# Mutations in a minibinder against SsrA-binding protein

The target is bacterial SsrA-binding protein.

Target sequence: MIHKVIALNKLAKFDYSLLEVIEAGIVLTGFEVKSARLGGISIRESHVGEMQGSGELYLFNANFPEYIHATTMKQEPKRPRKLLLGRRQINKLLGQVHRKGFTIIPVQMYFNEKGIIKIEIALAQGKNVVDKRETIKLREWDREKHRVLKASS

Starting binder sequence: QYSIAYIKRNIIDKFDEDQLKKAIEYLDKVAKEKEKEGKPGIGQIYHLKSYAEQRLKIVEEEQ

Predicted starting complex, target first:
């Protein structure tokens, strides 16, 4: 059960159909836990995915602001963070991503009633198609250079 | 009509370092424009941007 919300991805329900929602643990450093208590955690620009065939899920590009009272230790606000799920849950999610073309997004991060930080992730399908055209446009811009070379023959 | 998984696998995964940097800059611009105009699809653009950023780190480390 959610006790206190740390971060909310307000874009999740707006831009995606959420097919399945799952609570996971997240591996944090002690400074990141302290940072979460102070607030300012951002997940709306992050994604969830597999680390290079590791068979494990990670949260990428979530921002934990540096804890300012720890000047002697290197902190990485956007480091990848391992998610803690059952093996069966991970295999199911990865299978659906690979077979069905679904994606996994973070929904929210919170303290549970035991004071443990959890993250809610979702298997999701995008509601809109605008991003495909814009990315394809960039790729086609690069390919127009090659078309000029071919046309000279 | 392309899914996010398709775009990641078939477009972004094939980009070299320069293409990734261009894609990240472009996706950031698109997301900010959509946010300013209140248009849908911002979350998907941020997802693709975040994916491209992680890909760039991998490509830079392989050099």
């Amino acid at each position: 059960m959610i006790h206190k919300v740390i971060a909310l991805n307000k874009l999740a329900k707006f831009d995606y159909s959420l097919l399945e929602v799952i609570e996971a643990g997240i591996v944090l450093t002690g400074f990141e836990v302290k940072s979460a208590r102070l607030g300012g955690i951002s997940i709306r620009e992050s994604h969830v995915g597999e680390m290079q065939g590791s068979g494990e899920l990670y949260l990428f590009n979530a921002n934990f602001p540096e804890y300012i009272h720890a000047t002697t230790m290197k902190q990485e606000p956007k480091r990848p963070r391992k998610l803690l799920l059952g093996r069966r849950q991970i295999n199911k999610l990865l299978g659906q991503v690979h077979r069905k073309g679904f994606t996994i997004i973070p929904v929210q991060m919170y303290f549970n009633e035991k004071g443990i930080i959890k993250i809610e992730i979702a298997l999701a399908q995008g509601k809109n198609v605008v991003d495909k055209r814009e990315t394809i446009k960039l790729r086609e811009w690069d390919r127009e250079k090659h078309r000029v070379l071919k046309a000279s023959s | 009509q392309y899914s996010i998984a398709y775009i990641k696998r078939n477009i972004i995964d094939k980009f070299d370092e320069d293409q990734l940097k261009k894609a990240i800059e472009y996706l950031d611009k698109v997301a900010k424009e959509k946010e300013k105009e209140g248009k849908p699809g911002i979350g998907q653009i941020y997802h693709l941007k975040s994916y491209a950023e992680q890909r760039l780190k991998i490509v830079e480390e392989e050099q």

Every structure and effect described here is a computed prediction, and none rests on a binding measurement.

Trial 1. Once I7T/I42F is introduced, the binder is predicted to bind the target far more loosely. In the starting design, I7 in helix 1 rests against target T135, while I42 in helix 3 touches target L11 and hydrogen-bonds through its backbone to target D15. The variant has no reliable placement. Either the smaller, polar threonine or the bulky phenylalanine could be responsible, and the start remains the running best.

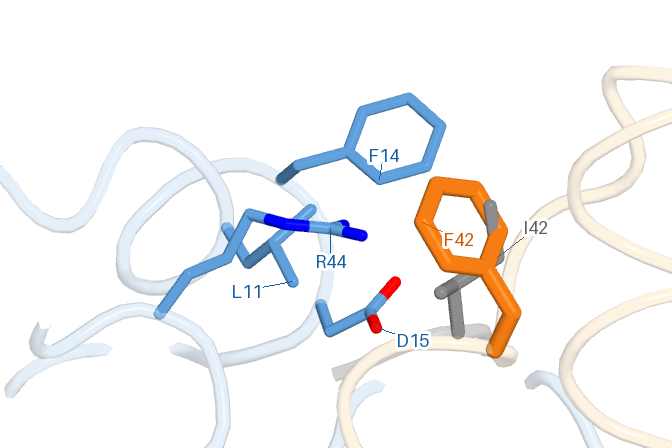
Binder mutation I42F beside target L11, F14, D15 and R44, with the old side chain gray, the new one orange and target residues blue. These views use one predicted model apiece and draw its polar contacts as dashes; a bond that most other predictions lack is treated as absent in the text.

Trial 2. Owing to S3A/A5I, the modelled complex weakens greatly. The binder's loop residue S3 has no lasting contact, but A5 in helix 1 lies against target G101. An alanine facing a glycine allows a close approach that a branched isoleucine may obstruct. The variant finds no dependable pose to confirm this, and both mutations are dropped.

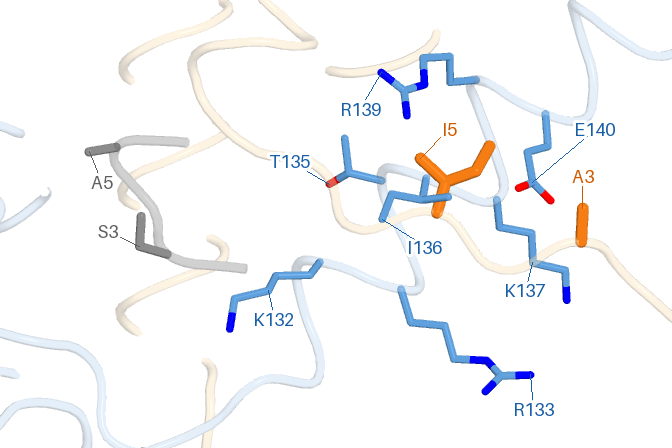
A5I and S3A, with the variant laid onto the earlier design's pose, shown with target K132, R133 and T135 through K137, R139 and E140.

Trial 3. For F15L, the predicted effect on binding is favorable. In the loop after the binder's first helix, F15 makes no consistent contact, whereas leucine reaches target W141 and D142. The smaller, more flexible side chain probably settles against the tryptophan more easily than a rigid ring can. This variant becomes the running best.

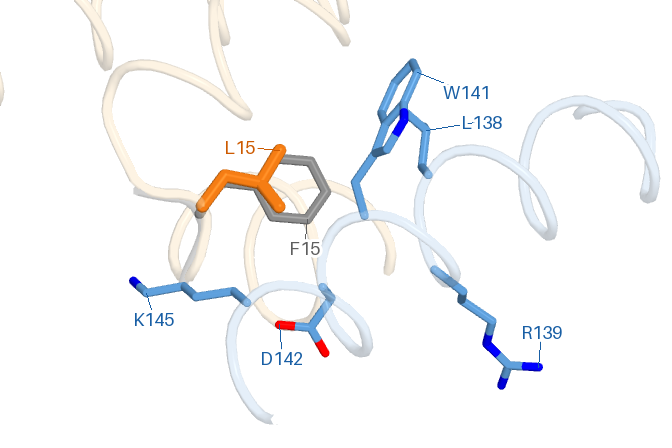
F15L near target L138, R139, W141, D142 and K145.

Trial 4. Predicted binding with Q19E/G41N worsens. Binder Q19, in helix 2, lies against target W141 and K145 and hydrogen-bonds to the W141 backbone; glutamate trades all this for a salt bridge to K145. In the binder's second loop, N41 keeps glycine's backbone bond to target D15 and adds a bond to the target V129 backbone. The new polar contacts may not repay the lost packing, or the loop may need glycine's flexibility. Neither mutation is kept.

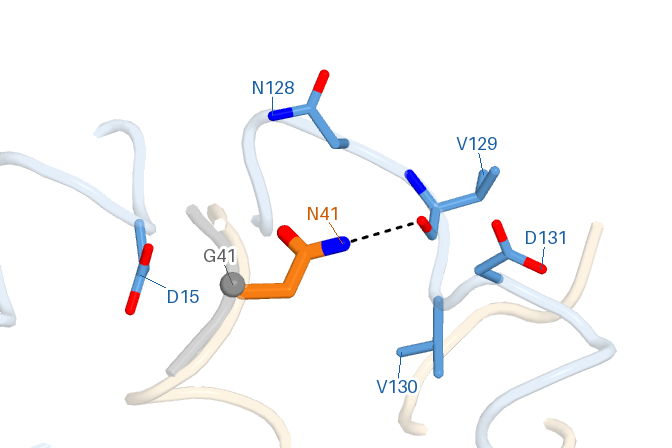
G41N with target D15, N128, V129, V130 and D131.

Trial 5. With E53L in place, the binder is expected to hold the target far more loosely. E53, in binder helix 3, only grazes target N61, yet the leucine variant cannot be placed with confidence. So slight a contact does not explain so large a loss. The running best keeps its glutamate.

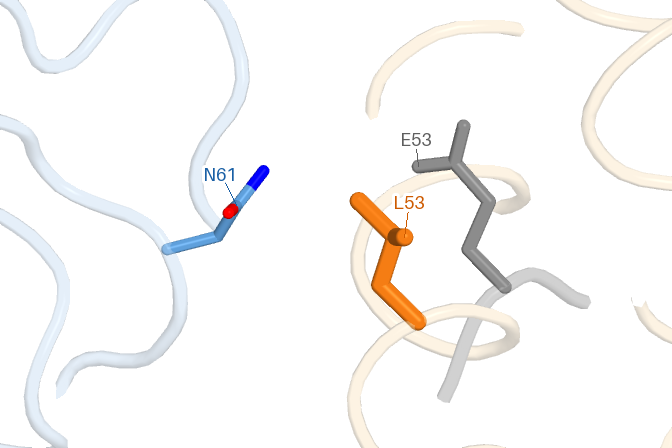
E53L next to target N61.

Trial 6. S50Y greatly weakens the predicted complex. In binder helix 3, S50 nestles against target S46 and H47 and forms hydrogen bonds with target E45, H47 and N61. Tyrosine touches target H47, F60 and N61 but makes none of those bonds. Binder H47 also loses its bond to target T103, and binder K49 its salt bridge to target E45. The site appears to need a small polar group, with a large ring disturbing its neighbors. Serine stays.

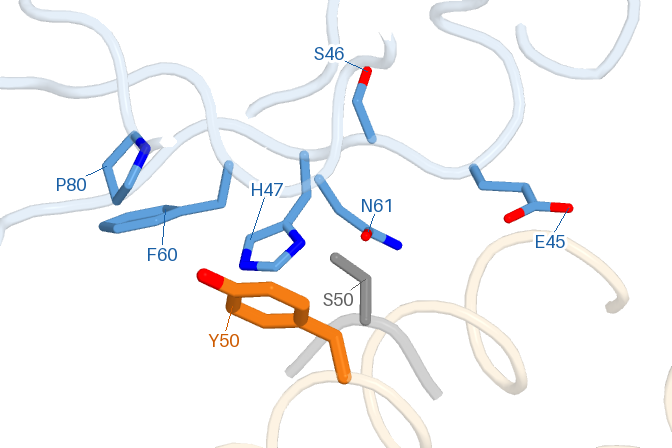
S50Y among target E45, S46, H47, F60, N61 and P80.

Trial 7. The computed effect of I11S/L15V/Q19R/P40S is strongly unfavorable. In the running best, I11 in helix 1 meets target L138 and R139, L15 and Q19 both lean on target W141, and the loop residue P40 brushes target D15 and N128. The variant has no trustworthy pose. Reduced hydrophobic surface, an arginine near target K145 and a looser loop are all possible causes, and the set is discarded.

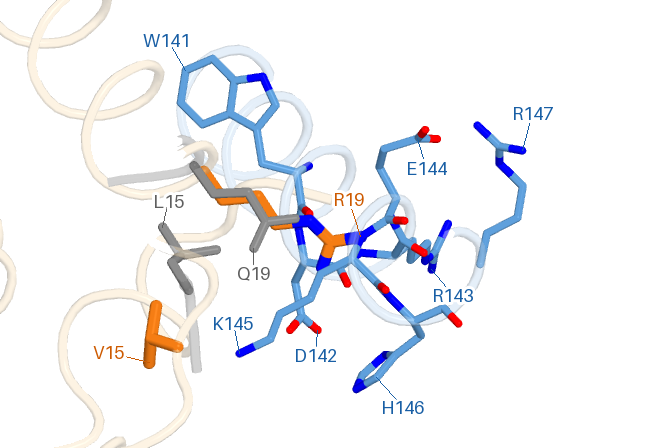
Q19R and L15V, with the variant laid onto the earlier design's pose, shown with target W141 through R147.

Trial 8. Modelled binding with H47M worsens sharply. Binder H47, in helix 3, sits against the target's own H47 and hydrogen-bonds to target T103. Methionine preserves the first contact but loses the bond, and binder Y51 no longer touches target H47. Filling the space is apparently not enough without the ring's shape and polar nitrogens. Histidine is retained.

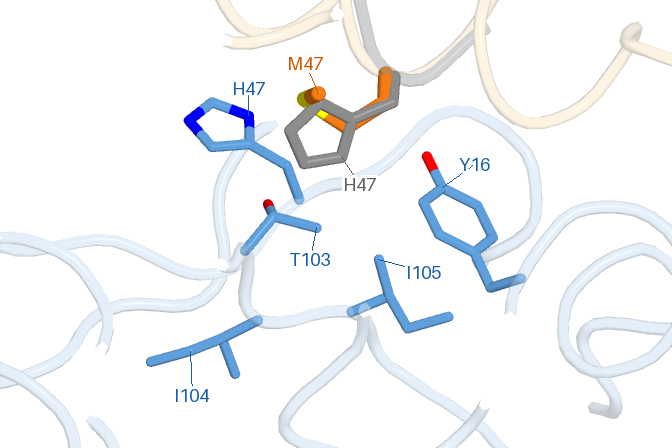
Binder H47M facing target Y16, H47, T103, I104 and I105.

Trial 9. Once I58K is made, the binder is predicted to bind more loosely. Late in binder helix 3, I58 rests on target Q52, which lysine hardly reaches. A long, charged side chain may suit this spot less well than a compact hydrophobic one. The running best is unchanged.

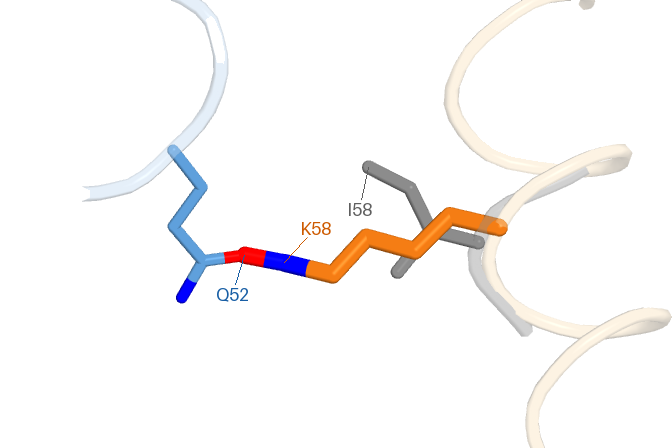
I58K beside target Q52.

Trial 10. Owing to Q1R/Y51S, the computed complex weakens severely. The binder's terminal Q1 only skims target V129 and K132, while Y51 in helix 3 covers target H47. No convincing pose emerges for the variant. Removing the aromatic cover is a plausible cause, but so is bringing arginine near the target lysine. Both are set aside.

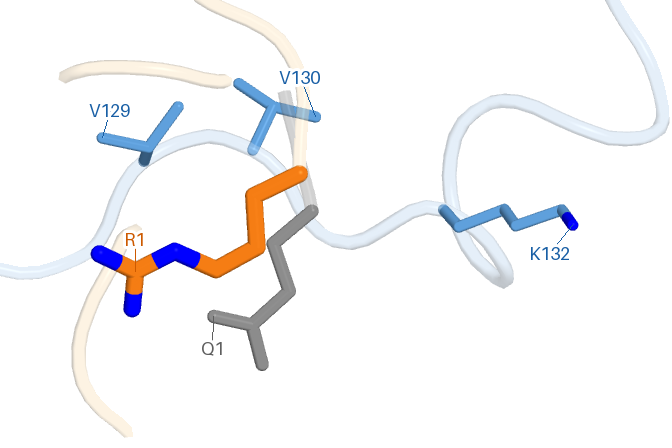
Q1R near target V129, V130 and K132.

Trial 11. For A5L/L15F/Q44L/Y46R, the predicted effect is highly unfavorable. The set enlarges the binder residue facing target G101 and undoes F15L. In helix 3, it removes the Q44 amide, which bonds to the backbones of target D15 and N128, and replaces Y46, which lies on target L11 and E45. Leucine cannot supply such side-chain bonds, but with four mutations and no reliable pose, the loss cannot be assigned. None is carried forward.

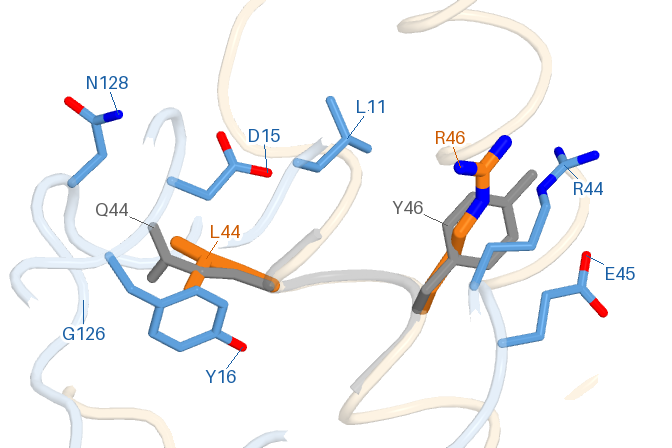
Q44L and Y46R with target L11, D15, Y16, R44, E45, G126 and N128.

Trial 12. Binding with A23S/K49L/Q54E/I58T is predicted to worsen. In the binder, S23 in helix 2 still meets target W141, and E54 in helix 3 still meets target F60. Also in helix 3, however, L49 gives up the salt bridge to target E45, and T58 loses touch with target Q52. These losses, with none of the four residues gaining a partner, may account for the decline. The running best stands.

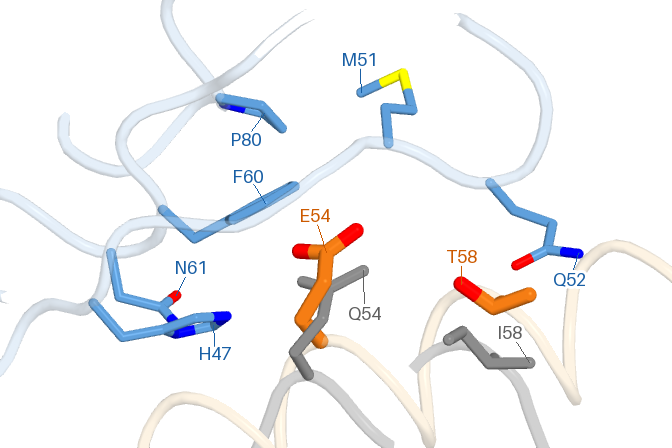
Q54E and I58T with target H47, M51, Q52, F60, N61 and P80.

Trial 13. With Q19S/I42V in place, the binder is expected to bind the target more tightly. Binder S19 keeps the hydrogen bond to the target W141 backbone while shedding glutamine's packing, so that packing is apparently dispensable. Binder V42 retains both the contact with target L11 and the backbone bond to target D15. Shorter side chains may do the same work with less strain, though the contacts show no clear gain. The pair enters the running best.

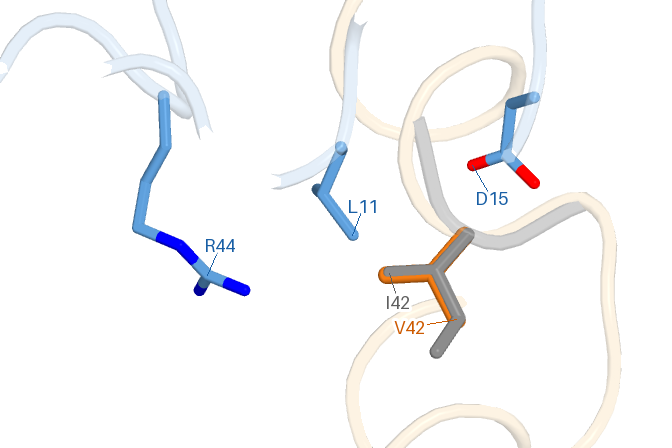
I42V beside target L11, D15 and R44.

Trial 14. Owing to K22E/L27I, the modelled complex weakens. Both mutations lie in binder helix 2. E22 keeps lysine's contact with target W141 and adds a hydrogen bond to it, while I27 presses on target L138, which leucine scarcely meets. These apparent gains do not explain the outcome, although β-branched isoleucine is generally less suited to a helix than leucine. The pair is not kept.

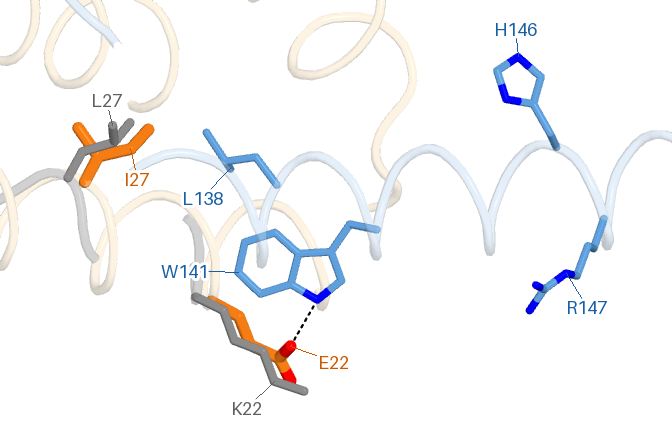
K22E and L27I with target L138, W141, H146 and R147.

Trial 15. The predicted effect of S3N/Y6E is roughly neutral. The binder's loop residue N3 makes a glancing contact with target G101. In helix 1, E6 loses tyrosine's hydrogen bond to target R139 and forms no lasting salt bridge in its place, despite the opposite charges. That bond seems to matter little, unless S3N offsets its loss. The running best stays as it is.

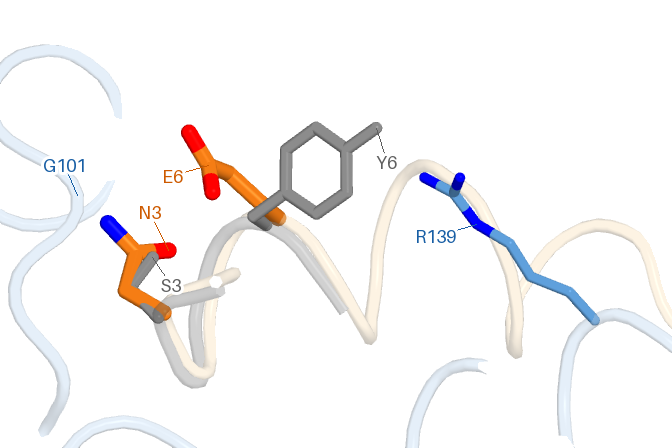
Y6E and S3N near target G101 and R139.

Trial 16. Computed binding with K8D/N10S/I11V/I58V worsens greatly. In binder helix 1, D8 loses lysine's hydrogen bond to target T103, S10 loses a faint contact with target R139, and V11 no longer reaches target L138 or R139. Binder I4 and A5 also leave their partners, and V58 only grazes target Q52. The pattern suggests that helix 1 loses its seating when several side chains shorten together. The set is dropped.

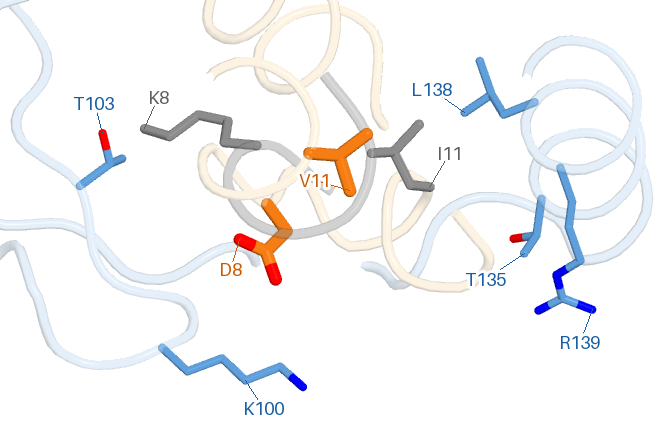
I11V and K8D with target K100, T103, T135, L138 and R139.

Trial 17. Once K22E/Y46L is introduced, the binder is predicted to bind about as before. Binder E22 again hydrogen-bonds to target W141. In binder helix 3, L46 keeps tyrosine's contact with target E45 and adds one with target R44, suggesting that an aliphatic side chain can stand in for the ring. The comparison with trial 14 casts some suspicion on L27I. The running best is not replaced.

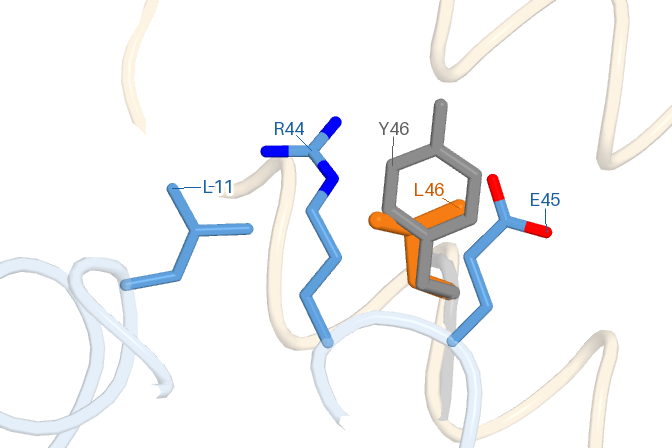
Y46L beside target L11, R44 and E45.

Trial 18. Owing to Y2H/K22E/Y46L/I58V, the predicted complex strengthens. In the binder's opening loop, H2 stays against target T135 but lacks tyrosine's backbone bond to target V130. Binder E22 and L46 rest on target W141 and E45, respectively, V58 brushes target Q52, and binder S50 gains a bond to the target E45 backbone. Since K22E/Y46L alone is neutral, the gain presumably involves Y2H, I58V or their interplay with that pair; the contacts do not settle which. This variant becomes the running best.

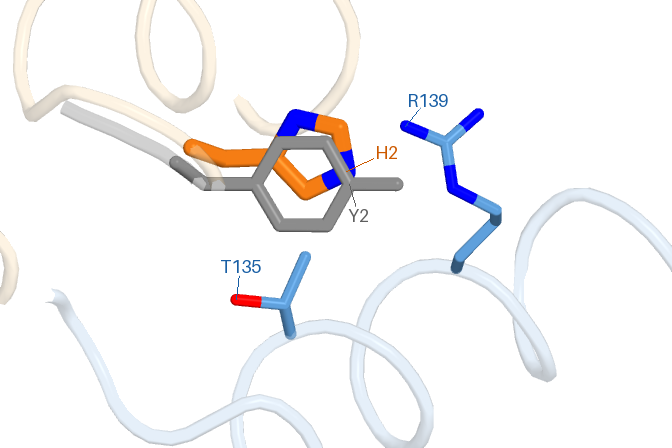
Y2H near target T135 and R139.

The best design overall carries Y2H/F15L/Q19S/K22E/I42V/Y46L/I58V. It has a confidently modelled interface and is predicted to bind far better than the start.

Final binder sequence: QHSIAYIKRNIIDKLDEDSLKEAIEYLDKVAKEKEKEGKPGVGQILHLKSYAEQRLKVVEEEQ

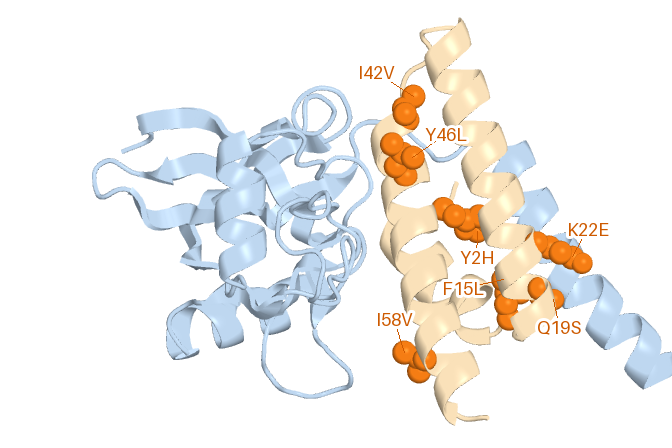
The final complex, with the target pale blue, the binder pale orange and side chains that differ from the start as orange spheres.

The predictions favor a binder whose third helix makes precise polar contacts with the target. Single mutations give the clearest support to a small hydrogen-bonding serine at binder position 50, facing target H47 and N61, and a histidine at 47, reaching target T103. Glutamate at 53 is also preferred to leucine, for reasons the contacts leave open. Around this center, the best design uses the backbone of residues 41 to 43 to bind target D15, Q44 to bind the target N128 backbone, Y51 to cover target H47, and K49 to pair with target E45.

Elsewhere, the predictions favor hydrophobic side chains of moderate size. Leucine is preferred to phenylalanine at binder position 15, although its target contacts do not persist in the final model. Combined mutations suggest, less firmly, keeping alanine at 5 against target G101, isoleucine at 11 against target L138 and R139, and valine at 42 against target L11. The changes to avoid are a bulky ring at 50, loss of the histidine at 47, lysine at 58, and shortening several of helix 1's target-facing side chains at once.